User: What are we starting from, and how does it sit?

The target, a HEPN domain-containing protein: MNDDYVKKWIMKAINDINISKHELVQPESEMVTDAICFHCQQSVEKFLKAYLVLKNIDIGKTHNLEFLLELCKKQDLDFGKIDVGNLSFYAVAVRYPDEFYMPSVQEAKECFKIASAVRDFVLRKLELDRDI

The starting binder: NKIEELEYLILYLKGSKKQAERFLNPYQKHGNGSKERIEGLKKEIAILQIAIDYAKKELEKEEEKEQ

Backbone model:
């Protein structure tokens, strides 16, 4: 039961970072940088939630990456190695038009680097920490 | 139990404060935040720190009860 639900979170998280990956290959003049950052933020959120679901921790409806990371660190101090940076800030332009800011290409690439690091970290933890 | 609830509350408050801090510097640097938005974030950070301090004191009281 929990394993299947965790897999669904992981699949959705992978879909989000793959969307960002595909947009990053576009010409820089046509690149939709705020969409890249948004999907990177969504991917990180879902990876952290997947880990917490595996640990049977109530995640509620939060989108707060720093809170999700605090919950993960309570379970495994190794999560202290993760820095989500300004990912939530750069993703906000897609959510709130009155807070408009278009990330630079370099900022979008940094978002992708963060999301990739979290993906790799969480997938490794799920492989090692699965209750078998 | 109240200790576990206080611990969870402290984590929530710390995460909320960290997120507000993550927004404050870029808003100032990029110039895309209104003065009201920036001032609101500063107030939120200060209020969250006060709440964290209170919750930590309350947690200490509860831990002493269970000694």
């Amino acid at each position: 039961m929990n394993d299947d639900y965790v897999k669904k979170w992981i699949m959705k998280a992978i879909n989000d970072i793959n969307i960002s990956k595909h947009e990053l290959v576009q010409p820089e003049s046509e690149m939709v940088t705020d969409a890249i950052c948004f999907h990177c933020q969504q991917s990180v959120e879902k990876f952290l939630k997947a880990y917490l679901v595996l640990k049977n921790i109530d995640i509620g409806k939060t989108h707060n990456l720093e809170f999700l990371l605090e919950l993960c660190k309570k379970q495994d101090l190794d999560f202290g190695k993760i820095d989500v940076g300004n990912l939530s800030f750069y993703a906000v332009a897609v959510r709130y038009p009155d807070e408009f800011y278009m990330p630079s290409v370099q900022e979008a690439k940094e978002c992708f680097k963060i999301a990739s690091a979290v993906r790799d970290f969480v997938l490794r933890k799920l492989e090692l920490d699965r209750d078998i | 139990n109240k200790i576990e609830e206080l611990e969870y509350l402290i984590l929530y408050l710390k995460g909320s404060k960290k997120q507000a801090e993550r927004f404050l510097n870029p808003y100032q640097k990029h110039g895309n935040g209104s003065k009201e938005r920036i001032e609101g974030l500063k107030k939120e950070i200060a209020i969250l720190q006060i709440a964290i301090d209170y919750a930590k004191k309350e947690l200490e009281k509860e831990e002493e009860k269970e000694q």

Expert: This 67-residue minibinder lays its first helix across the target. At one end, its Tyr8, Leu11 and Tyr12 meet a target helix bearing Phe67, Glu70, Leu71 and Lys74. Farther along, its Phe23, Pro26, Tyr27 and His30 surround the target's Phe89. All structures and binding effects here are computed, not measured. Residues I number below 40 are the binder's, and the rest are the target's.

User: Trial 1 combines L11V and P26Y. Leu11 touches Glu70 and Lys74, while Pro26 rests against Asn86 and Phe89. What happens?

Expert: The pair is predicted to bind worse, so the starting design remains the parent, the best so far. Val11 trades Lys74 for Phe67 and Leu71. Tyr26 adds Tyr90 and hydrogen bonds to Tyr101 and Glu107, but Tyr27 and His30 lose some packing. Either mutation could be responsible.

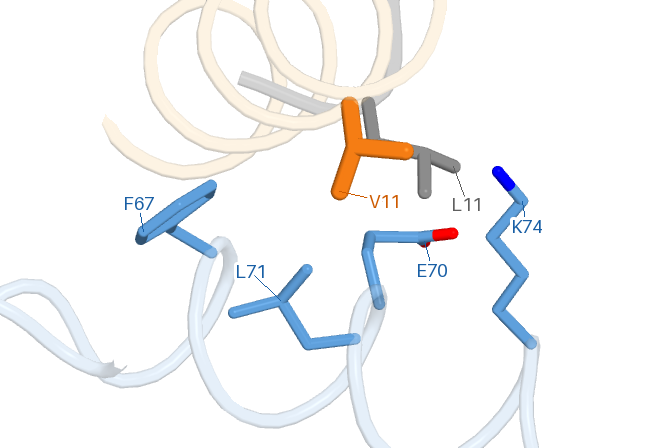
L11V near Phe67, Glu70, Leu71 and Lys74, with the old side chain gray, the new one orange and target residues blue. In every panel, a dashed line is a polar contact in that particular model; the text goes by what most predictions agree on, which may be fewer bonds.

User: What about R22K? Arg22 forms salt bridges with Glu66 and Asp83 and hydrogen bonds to Gly85's backbone.

Expert: It is predicted to be harmless, with no gain to carry forward. Lysine, also long and positive, preserves all these interactions.

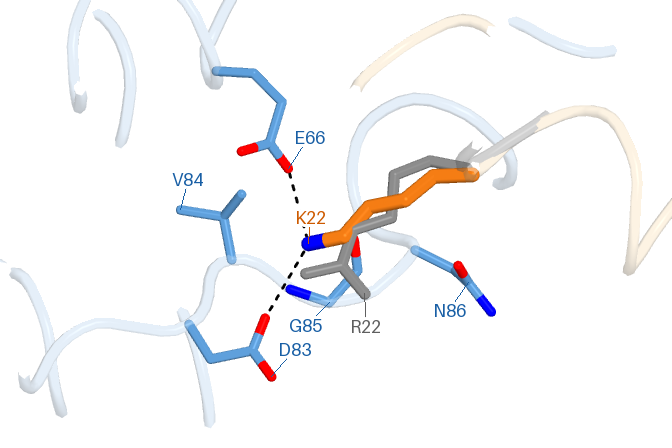
R22K beside Glu66, Asp83 and Gly85.

User: Gly15 only grazes Asn64, Glu66, Phe67 and Glu70. How does G15I fare?

Expert: It is predicted to bind far worse, and no reliable bound arrangement emerges. The helix probably passes too close to the target here to admit isoleucine.

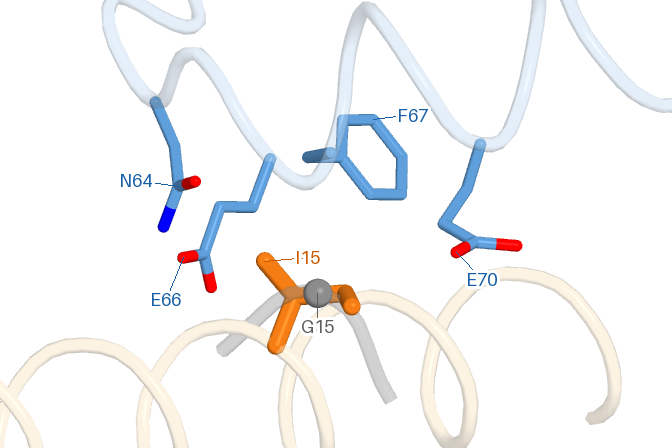
G15I with Asn64, Glu66, Phe67 and Glu70.

User: And L11I, replacing the leucine against Glu70 and Lys74?

Expert: That is predicted to be harmful, although Ile11 keeps both neighbors and adds Phe67 and Leu71. The contacts don't explain the loss. Isoleucine, like valine, branches near the backbone, which may suit this helical position less well.

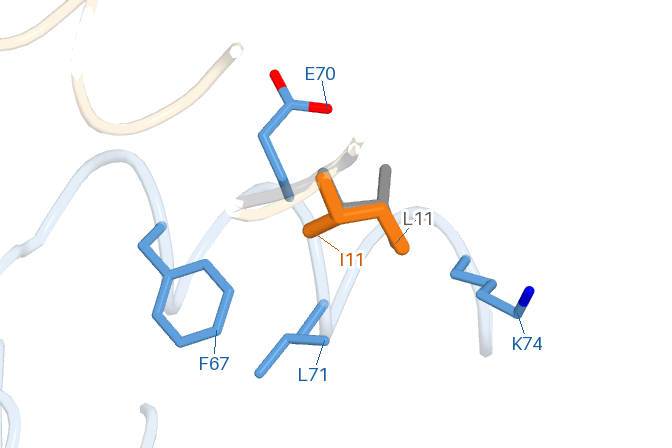
L11I among Phe67, Glu70, Leu71 and Lys74.

User: E7D shortens the glutamate that forms a salt bridge with Lys74. Does that matter?

Expert: Predicted binding is about the same, and the parent stays. Asp7 hardly reaches Lys74, suggesting that the bridge contributes little.

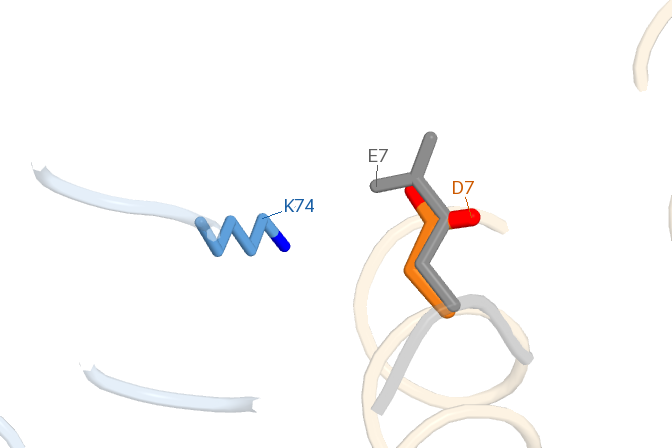
E7D opposite Lys74.

User: Lys14 has no consistent contact with the target. What does K14I do?

Expert: It is predicted to bind better and becomes the parent. Ile14 settles against Glu70, and Tyr8 gains a hydrogen bond to Asp58's backbone. Isoleucine may help by covering the nonpolar stem of the glutamate.

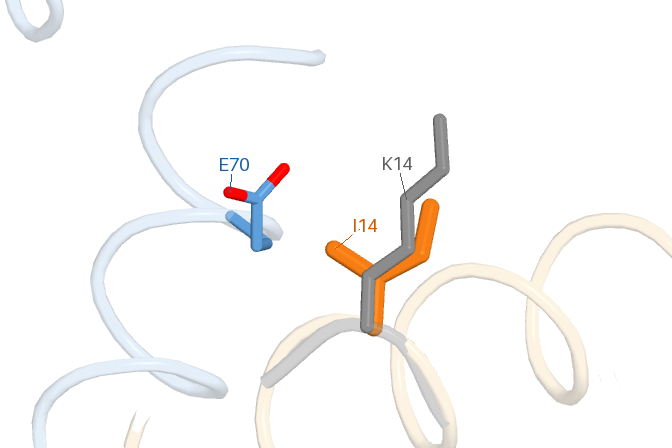
K14I next to Glu70.

User: Trial 7 pairs L11V with R37K. Leu11 meets Glu70 and Lys74, and Arg37, on the second helix, forms a salt bridge with Glu99.

Expert: Together they are predicted to be harmful. Lys37 retains the bridge and Val11 adds Phe67 and Leu71, while Glu7 loses its bridge to Lys74. Earlier results make position 11 the suspect, but this trial cannot separate the two.

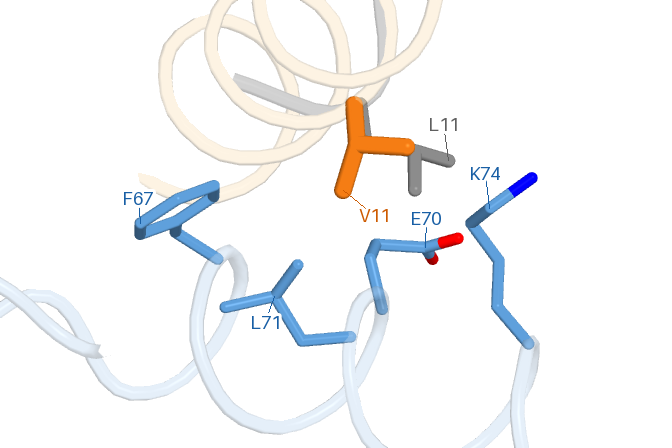
L11V facing Phe67, Glu70, Leu71 and Lys74.

User: How about I14T with P26D? In this parent, Ile14 lies against Glu70 and Pro26 against Phe89.

Expert: This variant is predicted to bind far worse. Thr14 still touches Glu70, and Asp26 keeps Phe89 while hydrogen bonding to Asn86. Both positions become more polar, and a charge beside Phe89's ring could be costly, though neither mutation is isolated.

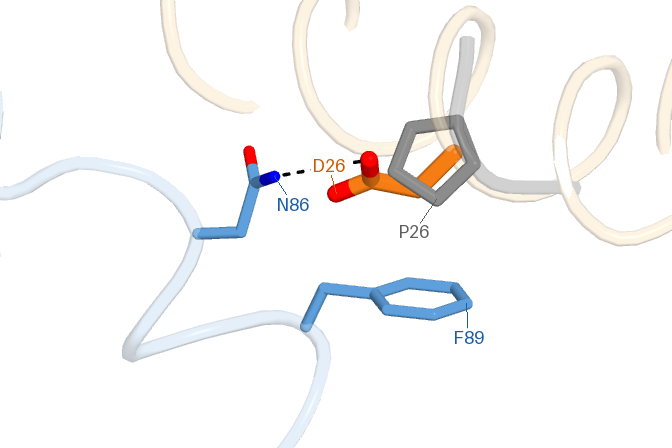
P26D beside Asn86 and Phe89.

User: R22K returns on this parent, where Arg22 bridges to Glu66 and Asp83 and touches Gly85. Is anything different?

Expert: Again it is predicted to be neutral, and Arg22 stays. Lysine reproduces those contacts, so arginine's particular head group seems unnecessary.

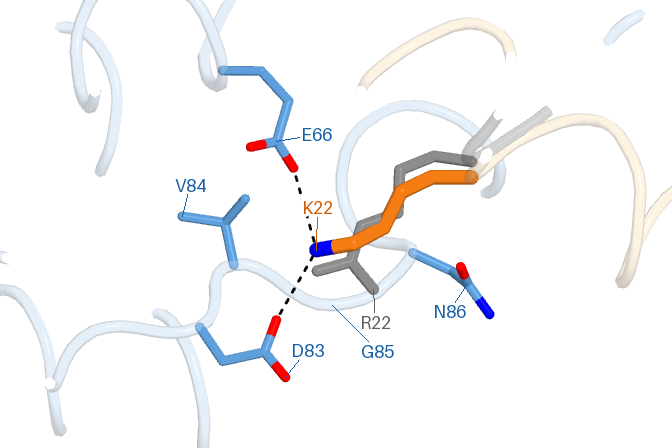
R22K with Glu66, Asp83 and Gly85.

User: Trial 10 makes S16G and N32I. Ser16 just brushes Asn64, and Asn32, in the binder's loop, touches Tyr101.

Expert: The combination is predicted to be helpful, and both mutations enter the parent. Gly16 remains marginal at Asn64, while Ile32 contacts Phe89 as well as Tyr101. A hydrophobic side chain plausibly suits those rings, but the credit belongs to the pair.

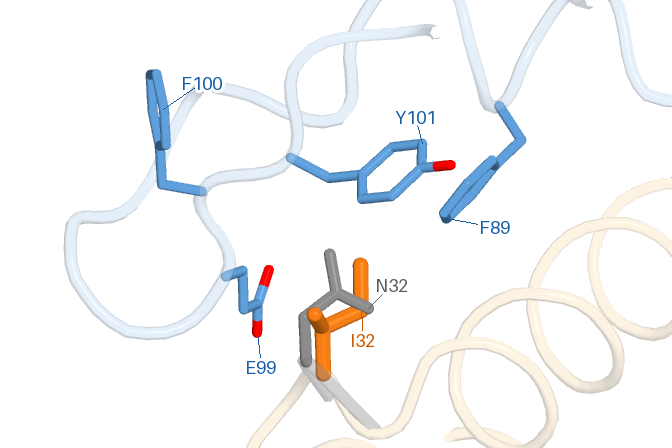
N32I near Phe89, Glu99 and Tyr101.

User: Gly15 now makes a backbone hydrogen bond to Asn64. What follows from G15L?

Expert: It is predicted to bind far worse, with no trustworthy placement on the target. Leucine branches differently from isoleucine yet fares as badly, pointing to bulk as the problem.

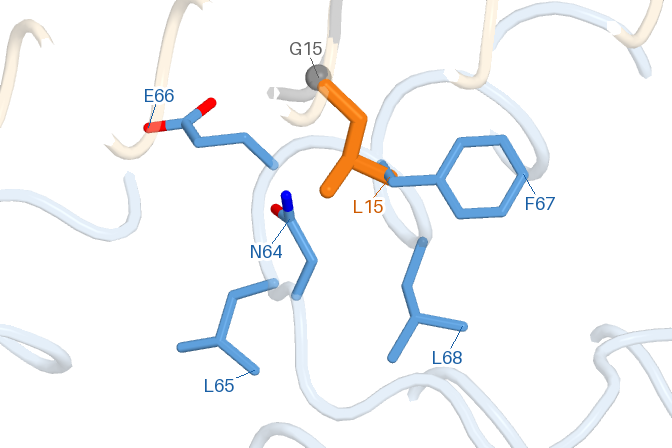
G15L laid onto the earlier design's pose, near Asn64, Glu66 and Phe67.

User: What of L11I with Y27V? Leu11 now contacts Phe67, Glu70 and Lys74. Tyr27 lies against Phe89 and Glu99, hydrogen bonding to the latter.

Expert: The two are predicted to be harmful. Ile11 adds Leu71, whereas Val27 loses Glu99 and scarcely reaches Phe89. Losing the ring and hydroxyl may hurt, but L11I is already unfavorable alone, so Tyr27's share is uncertain.

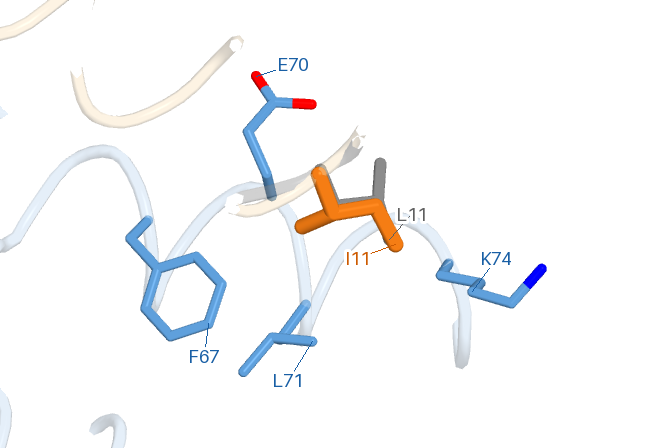
L11I against Phe67, Glu70, Leu71 and Lys74.

User: R22Q removes the charge that pairs with Glu66 and Asp83, in a residue that also bonds to Gly85's backbone. What is the effect?

Expert: It is predicted to bind about as well, leaving the parent unchanged. Gln22 gives up those contacts for a hydrogen bond to Asn86, and Gln19 picks up one to Glu66. These may compensate, or the salt bridges may be worth little.

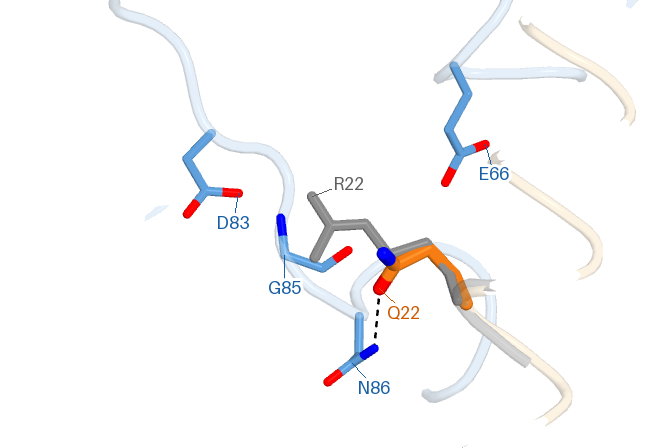
R22Q among Glu66, Asp83, Gly85 and Asn86.

User: Gln19 rests against Asn64. How does Q19T do?

Expert: The mutation is predicted to be harmful. Thr19 hydrogen bonds to Asn64, but Gly15's bond to that residue disappears, as does Tyr27's packing against Glu99. The shorter, branched side chain may shift how the helix sits.

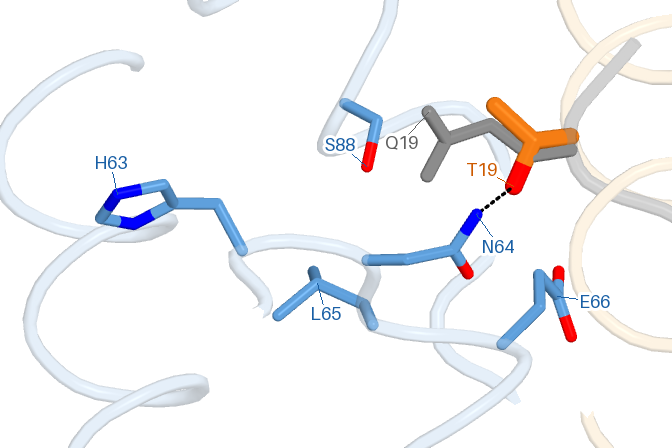
Q19T near Asn64, Glu66 and Ser88.

User: And P26M, where the proline touches Asn86 and Phe89?

Expert: Met26 is predicted to bind better and joins the parent. It keeps both neighbors and extends to Tyr90. A flexible, nonpolar chain probably fits this aromatic patch well. Tyr26 also reaches Tyr90, but its pairing with L11V prevents a clean comparison.

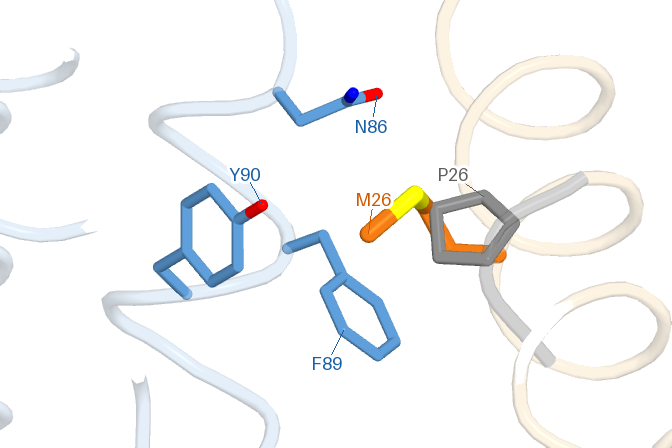
P26M with Asn86, Phe89 and Tyr90.

User: Y12E turns a ring lying against Phe67 into an acid. What then?

Expert: The swap is predicted to be harmless but no improvement, so Tyr12 stays. Glu12 still touches Phe67, suggesting that this contact needs no aromatic ring.

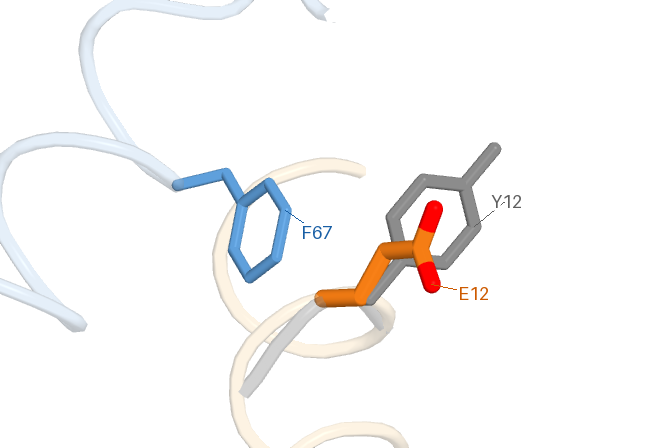
Y12E beside Phe67.

User: Trial 17 combines G15A and I32P. Gly15 has its backbone bond to Asn64, and Ile32 currently touches Tyr101.

Expert: This pair is predicted to bind far worse. Ala15 keeps the bond and presses against Glu66 and Phe67, while Ile14 and Lys18 lose their contacts with Glu70 and Glu7 its bridge to Lys74. Pro32 has no steady partner. Even a methyl group may crowd position 15, though proline in the loop could also be to blame.

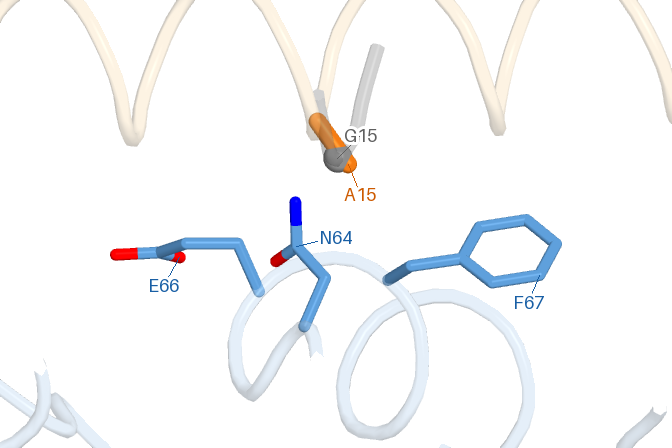
G15A next to Asn64, Glu66 and Phe67.

User: Which design comes out best, and what does this target want?

Expert: The best carries K14I, S16G, P26M and N32I. It is predicted to bind far better than the start, with a confidently modelled interface.

Its sequence: NKIEELEYLILYLIGGKKQAERFLNMYQKHGIGSKERIEGLKKEIAILQIAIDYAKKELEKEEEKEQ

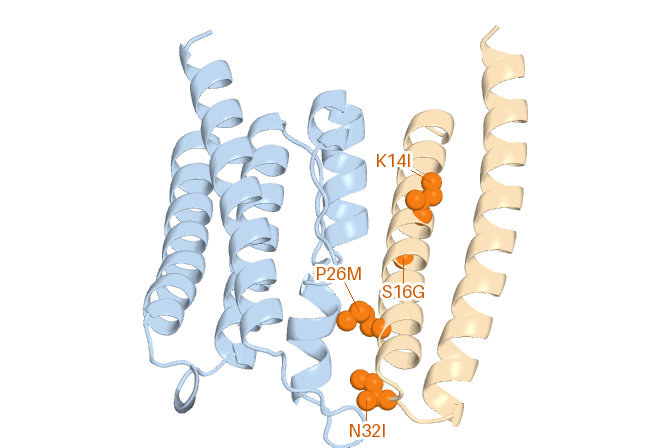
The final complex, with the target pale blue, the binder pale orange and side chains that differ from the start as orange spheres.

Along the target helix bearing Phe67 and Glu70, the predictions favor leucine at binder position 11, isoleucine at 14 and glycine at 15. Beside Asn64, they prefer glutamine to threonine at 19. Around Phe89, Tyr90 and Tyr101, they favor methionine at 26 and, with evidence only from paired mutations, tyrosine at 27 and isoleucine at 32 alongside Gly16. Tyr8, Lys18, Phe23 and His30 also line the interface but are untested.

Positions 7, 12 and 22 tolerate the charged or polar replacements tried, so those salt bridges and that ring appear dispensable. The predictions argue most strongly against bulk at 15, and also against branching near the backbone at 11 and against combining threonine at 14 with aspartate at 26.